# Fitting a minibinder to a bacterial tyrosine phosphatase

A tryptophan in a surface loop was the most distinctive residue of the binding site on the target, a protein-tyrosine-phosphatase from an Actinomycetes bacterium. The binder was a helical miniprotein of 91 residues. Every structure and binding effect described here was predicted by computation, and none was measured.

Target sequence: MAPDSPRIMSVCSGNICRSPSMEVVIRYYFPGVEHGSSGTGNWHVGQGASREAVATWEDRGYQHDHRAQQFHPRFFEEFDLILVADSGHMKAVRAMAPNDDALAKIHYLREFDLEADGEVDLADPYYGTRKDYEEVFDIIERSVSELHRRLQENL

Starting design: DEIRRLRIRMLRSARPLADYFKEQVEKVRREAGPGAKINEEAVHEDLKQNDPELRRLSDQQTADYEEYLDLLAEQGLTPEDVYDEDDALLV

Co-folded model of the target and the binder:
Amino acid sequence: MAPDSPRIMSVCSGNICRSPSMEVVIRYYFPGVEHGSSGTGNWHVGQGASREAVATWEDRGYQHDHRAQQFHPRFFEEFDLILVADSGHMKAVRAMAPNDDALAKIHYLREFDLEADGEVDLADPYYGTRKDYEEVFDIIERSVSELHRRLQENL
Amino acid sequence: DEIRRLRIRMLRSARPLADYFKEQVEKVRREAGPGAKINEEAVHEDLKQNDPELRRLSDQQTADYEEYLDLLAEQGLTPEDVYDEDDALLV
Repeated sequence: MAPDSPRIMSVCSGNICRSPSMEVVIRYYFPGVEHGSSGTGNWHVGQGASREAVATWEDRGYQHDHRAQQFHPRFFEEFDLILVADSGHMKAVRAMAPNDDALAKIHYLREFDLEADGEVDLADPYYGTRKDYEEVFDIIERSVSELHRRLQENL
Repeated sequence: DEIRRLRIRMLRSARPLADYFKEQVEKVRREAGPGAKINEEAVHEDLKQNDPELRRLSDQQTADYEEYLDLLAEQGLTPEDVYDEDDALLV
């Protein structure tokens, strides 16, 4: 179905910090369809989101039970948009795209961040403090809110 | 059921990979000193090229994951379809 309510796959490296946080916010803004998140690597598969990521979104009233998975090329067929957290993820995901239609689905999250000032990378808070997780989450909320606004205006 | 069996098998092969990789990251961290930030992607890339045990564990996990995904595809399902339907089974 054309993207009246797009199914969105969020991607980072380990699928424990950035992409689960993206998924949480996306589920809030785009209810009623399936969304997901995944990582370019497999060394966290089966693990939950990091404690600080979960604490951050729960303090803001979100609820999500997360289990890490690895991105797979079949997701290009299963999702309408693929949102990546940084340029490393962009490179990895583009390398797996089988054709131009799949390539066209891939976007940076921060492409929708009106405050990015040219920055495309979402910083990795993994070794950071709660403040770093809060800052990353602010960017995610701002970006997903703008994506939602643009899609509503084009319907 | 078969989907659950393959999901459990895939998760079981993920654990030794995760444990082994964590151990290798800790070795790098000890050498780099307290407070060092470790680029896990760079460590993983180096190990994939230079460490047969990481390759073995990663290949096993990948094989189990591919079989799980193949079964889902045969039934017209995605991992997200199963995850949402199986929330009670993840308890």

In the starting model, binder F21, E40, E41 and H44 surrounded that tryptophan, target W43. The binder's third helix ran past target N42, Q70 and H72, and an acidic tail followed it. Each candidate was made from, and compared with, the best design so far, called the working design.

## 1. E66F

Owing to E66F, the modelled complex weakened. In the third helix, binder E66 had hydrogen-bonded to target H72. Phenylalanine lay against target Q70, H72 and P73 but could not supply that bond, and binder Y65 also lost its bond to the Q70 backbone. The broader nonpolar contact apparently did not repay these polar losses.

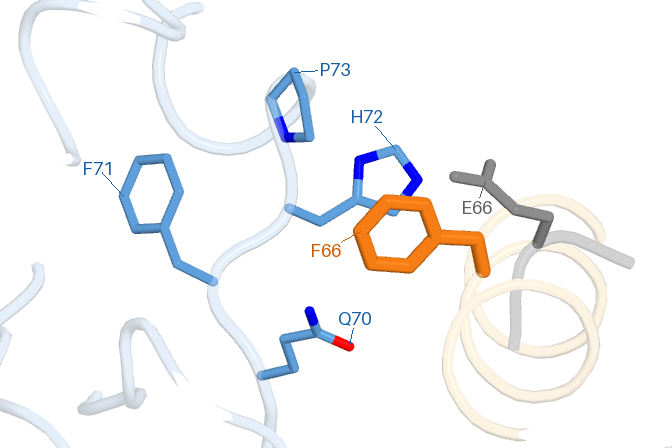
E66F near target Q70, H72 and P73, with the old side chain gray, the new one orange and target residues blue. Each close-up shows one of several predicted models, with close polar atoms joined by dashes; the description keeps to bonds found in a majority of the models.

## 2. L69M

The predicted effect of L69M on binding was neutral. Binder L69, also in the third helix, had rested on target H72 and R74, with a backbone hydrogen bond to R74. Methionine kept only the H72 contact, suggesting that either hydrophobic side chain could serve. Leucine was retained.

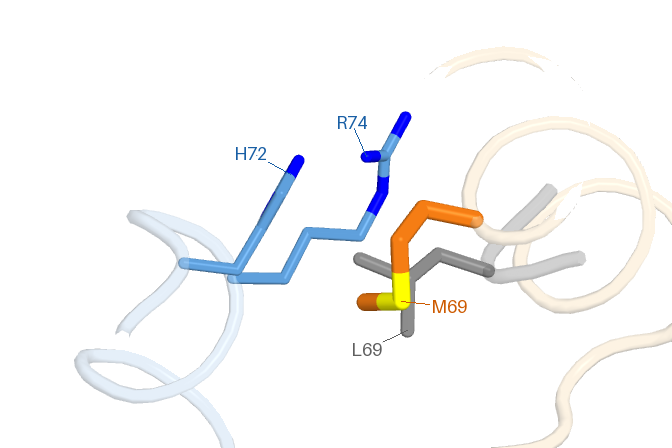
L69M beside target H72 and R74.

## 3. T78L

Were the binder to take on T78L, the expected result would be essentially no change in binding. Threonine in the binder's tail had touched target E78, and leucine reached target F79 as well. Meanwhile, binder E80 lost its salt bridge to target R27. The changes may have offset each other, and the starting design stood.

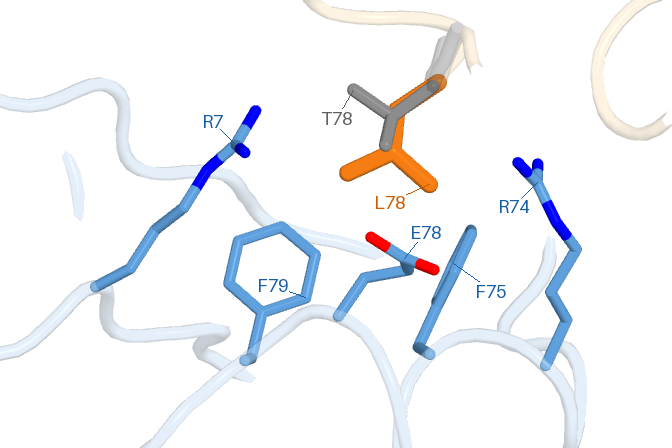
T78L with target R74, F75, E78 and F79.

## 4. Q61Y, E66Q and A73V

Once Q61Y, E66Q and A73V were introduced, the predicted interaction weakened sharply. All lay in the third helix, where Q61 and A73 had only grazed the target and E66 had bonded to target H72. No reliable binding arrangement emerged, so the loss could not be traced to any one replacement.

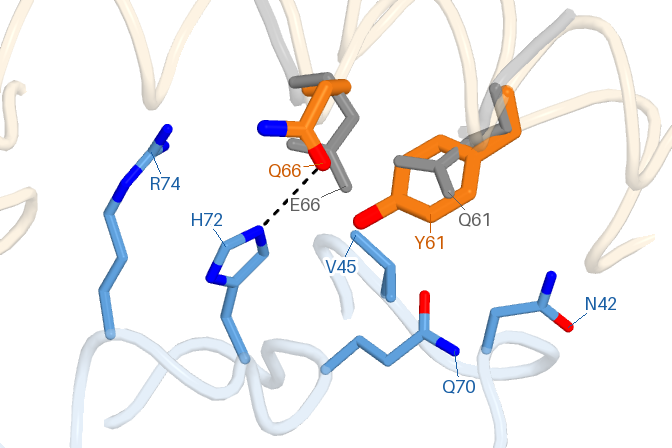
Q61Y and E66Q near target N42, V45, Q70 and H72.

## 5. A14R, E41H and H44R

With A14R, E41H and H44R, computed affinity fell far below that of the working design. Binder A14 had sat against target V45, E41 and H44 had flanked target W43, and E41 had bonded to target S13. Long, charged arginines may have crowded this patch, but the candidate's placement was too uncertain to tell.

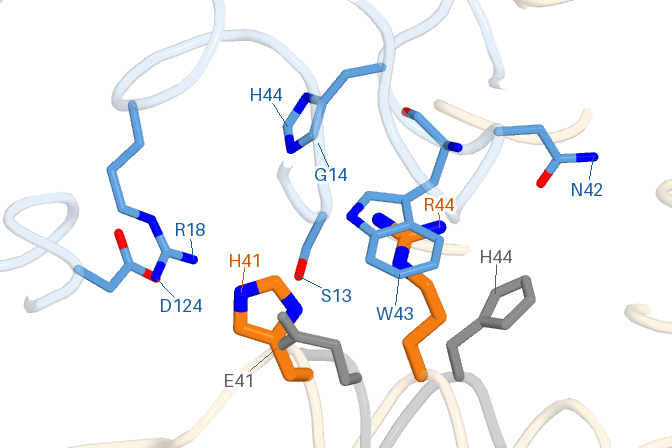
E41H and H44R laid onto the earlier design's pose, near target S13, N42, W43 and H44.

## 6. P79D

In the calculations, P79D appeared to boost binding. The tail proline had leaned on target F75, whereas aspartate found no lasting partner. Elsewhere, binder Y83 gained a hydrogen bond to target D65, and binder L17 reached W43. Binder E80 lost its bond to target Q69 and traded one acidic neighbor, target E23, for another, E34.

Proline restricts the backbone, so its removal may have let the tail settle differently. This candidate became the working design.

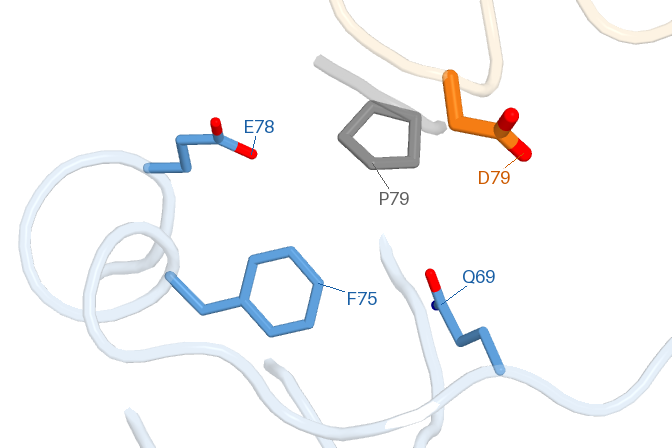
P79D near target Q69, F75 and E78.

## 7. Y83G

Owing to Y83G, the tail lost an aromatic ring, yet the predicted complex held about as well as before. Binder Y83 had bonded to target D65 and lain against target R67, and glycine did neither. In possible compensation, binder D87 formed a salt bridge with R67, and binder E85 no longer sat near the like-charged D65. The replacement was not adopted.

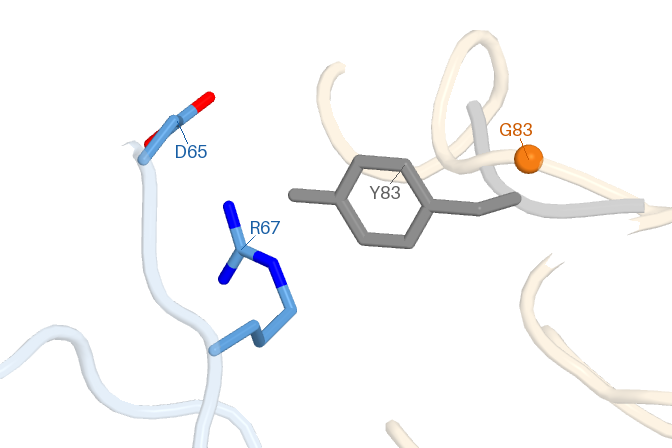
Y83G beside target D65 and R67.

## 8. E41F

The computed effect of E41F on binding was detrimental. In the second helix, glutamate had both touched target W43 and hydrogen-bonded to target S13. Phenylalanine kept only the W43 contact, and although binder H44 gained a bond to target N42, the candidate was dropped. This position seemed to suit a flexible, polar side chain better than a rigid ring.

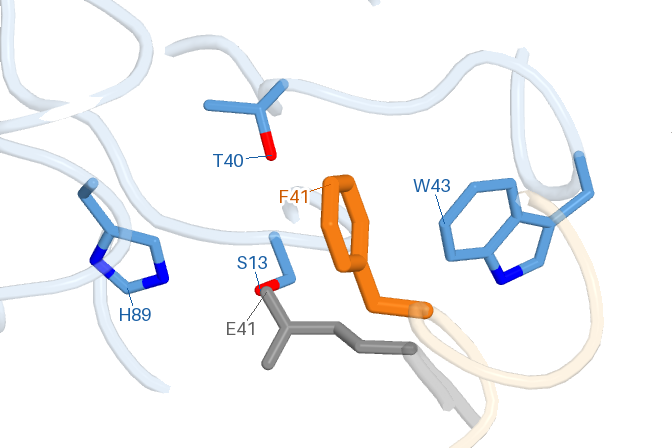
E41F with target S13, T40, W43 and H89.

## 9. L69M, V82T and E85P

Were the binder to carry L69M, V82T and E85P, binding would be expected to stay about the same. Methionine again kept the target H72 contact without the backbone bond to R74. Binder position 82 had no persistent partner either way. Proline at 85 removed a negative charge near target D65, but binder Y83 lost its bond to that residue. The working design was unchanged.

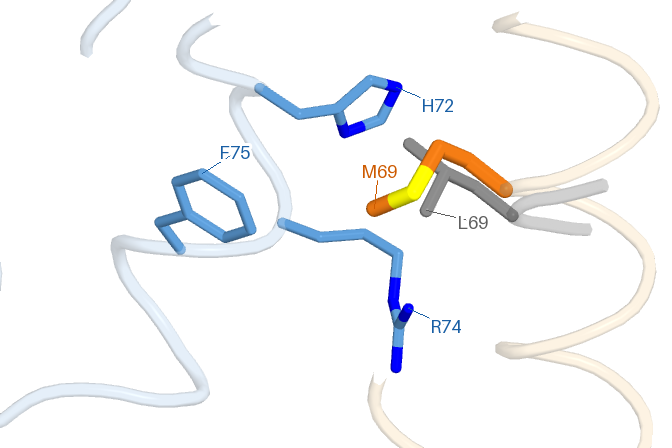
L69M near target H72, R74 and F75.

## 10. K37Y, S58H and E80N

Once K37Y, S58H and E80N were introduced, the modelled interaction weakened. Binder K37 had brushed target Y127, while tyrosine made no stable contact. In the third helix, the small S58 had bonded to target N42, which histidine scarcely reached. Asparagine at 80 turned a repulsion with target E34 into a hydrogen bond but gave up the salt bridge to R27. Either lost interaction could have contributed.

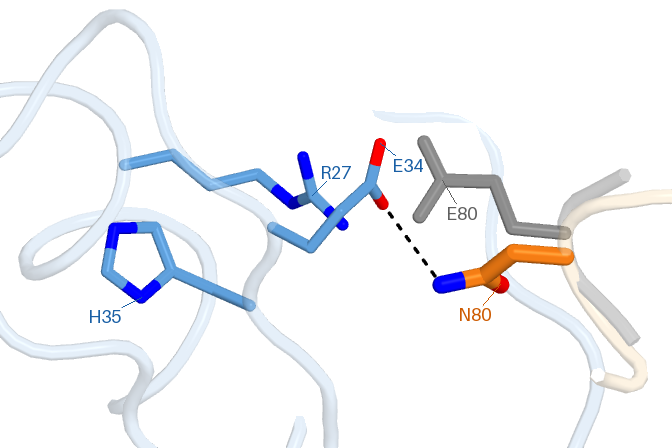
E80N with target R27, E34 and H35.

## 11. L17F, S58H and E85D

With L17F, S58H and E85D, predicted affinity was greatly diminished. Binder L17, in the first helix, had nestled against target N42 and W43, S58 had bonded to N42, and E85 had lain near target D65. No dependable complex was obtained. Larger side chains at 17 and 58 may have crowded N42, although neither was tested alone.

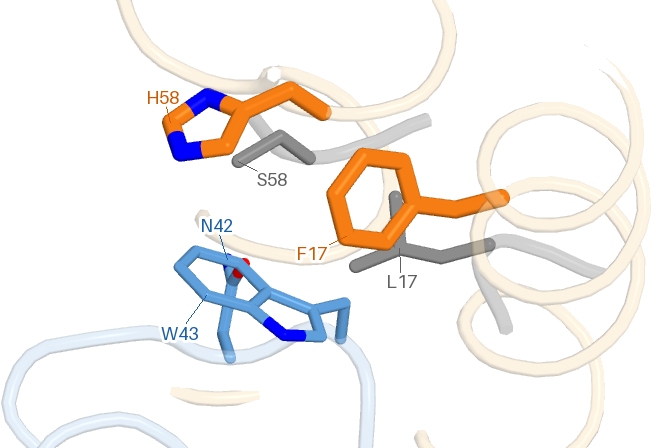
L17F and S58H beside target N42 and W43.

## 12. K48M, Y83G and E85P

In the model, K48M, Y83G and E85P together appeared to improve binding. Binder position 48, in the second helix, had no sustained target contact before or after. The tail replacements removed the tyrosine's contacts with target D65 and R67, along with the glutamate's charge beside D65. Binder L11 and D84 now lay against R67, although the like-charged binder R7 also came near it.

A reshaped tail may have fitted R67 better. However, Y83G alone and E85P in another combination had been neutral, so the gain belonged to the set. All three were carried into the working design.

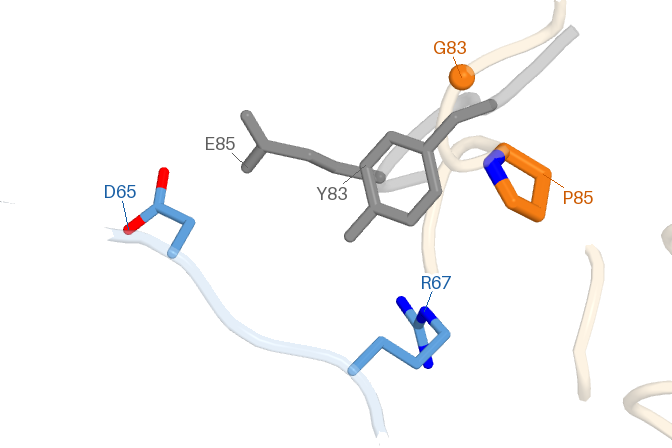
Y83G and E85P near target D65 and R67.

## 13. A18G

Owing to A18G, the first helix lost a methyl group, but the computed complex remained about as stable. Alanine and glycine alike only skimmed target W43 and Q47, so the methyl probably contributed little at the interface. Alanine stayed.

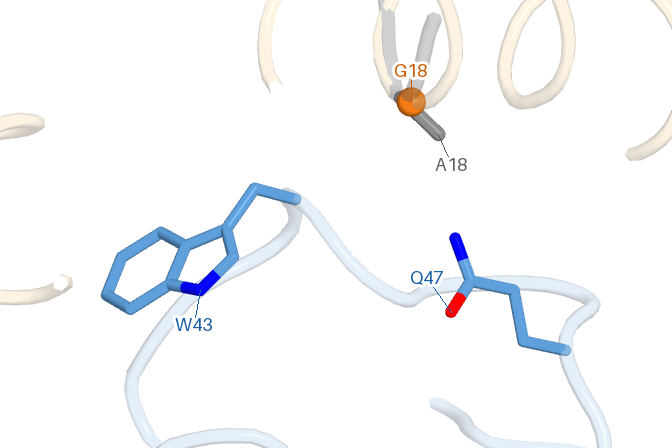
A18G near target W43 and Q47.

## 14. H44F, E66R and T78V

The predicted effect of H44F, E66R and T78V was strongly detrimental. Phenylalanine still met target W43, but binder E40 lost its packing there and its bond to target H44. Arginine at 66 gave up the bond to target H72, and valine lacked the hydroxyl of binder T78, which by then bonded to target E34. These scattered polar losses plausibly added up, outweighing new contacts elsewhere.

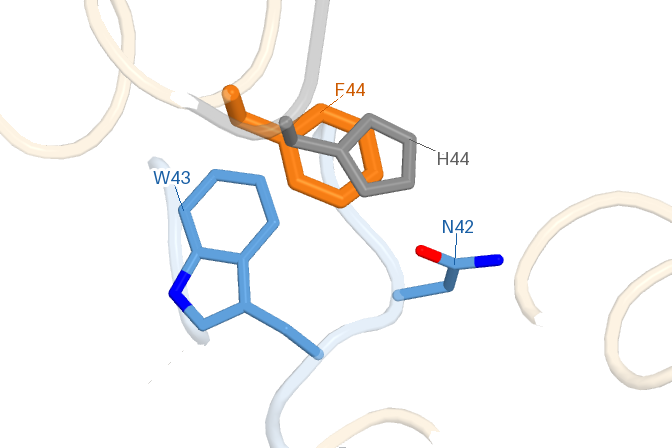
H44F beside target N42 and W43.

## 15. H44W

Were the binder to take on H44W, the predicted result would be a loss of binding. Like histidine, the new tryptophan rested on target W43, and binder Q61 gained a bond to target N42. However, binder E40 lost its packing on W43 and its hydrogen bonds to target W43 and H44. As with phenylalanine, a larger ring seemed to dislodge a useful neighbor, and histidine was kept.

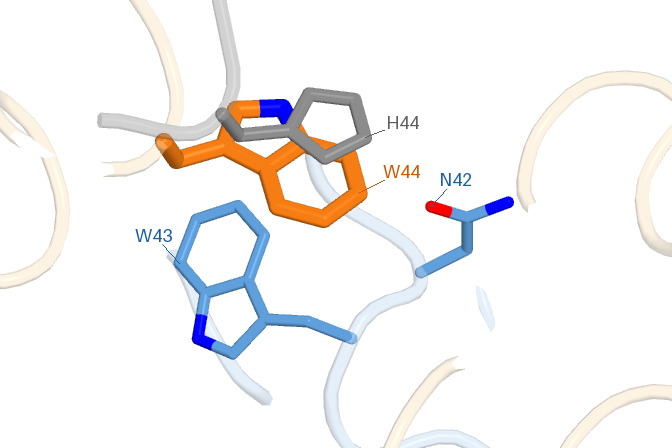
H44W beside target N42 and W43.

## The final design and the target's preferences

Candidate 12 was the best overall, carrying K48M, P79D, Y83G and E85P. Its predicted binding was far better than that of the starting design, and its interface was modelled with confidence.

Final design: DEIRRLRIRMLRSARPLADYFKEQVEKVRREAGPGAKINEEAVHEDLMQNDPELRRLSDQQTADYEEYLDLLAEQGLTDEDVGDPDDALLV

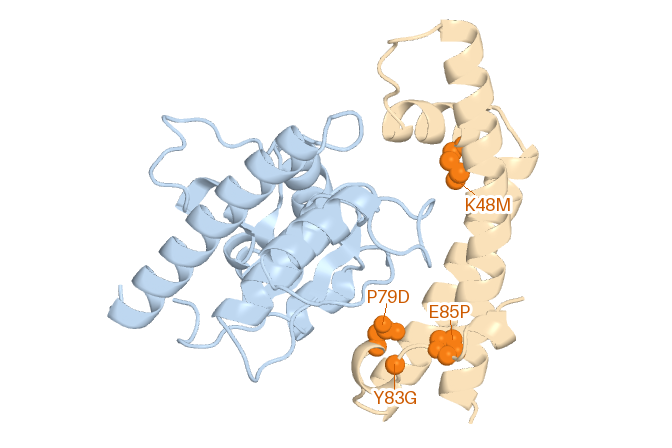
The whole final complex, with the target pale blue, the binder pale orange and side chains that differ from the start as orange spheres.

The predictions favored preserving the cluster around target W43: aromatic F21, glutamates at 40 and 41, and histidine at 44. E41 remained against W43 in the final model, though its bond to S13 was gone. Nearby, binder A14 and L17 supplied modest nonpolar surfaces for target V45 and N42, and I38 met target Y127.

Along the third helix, the models favored hydrogen-bonding side chains: S58 for target N42, Y65 for the Q70 backbone and E66 for H72. Position 69 accepted leucine or methionine. In the tail, binder T78 bonded to target E34, while D84 and D87 formed salt bridges with target R67. None of the adopted residues held a steady target contact, so their benefit was probably indirect.

The predictions argued against large aromatic rings at binder positions 41, 44 and 66 and, less conclusively, against histidine at 58. They favored keeping the polar fit around target W43 and H72 while the tail presented acidic side chains to R67.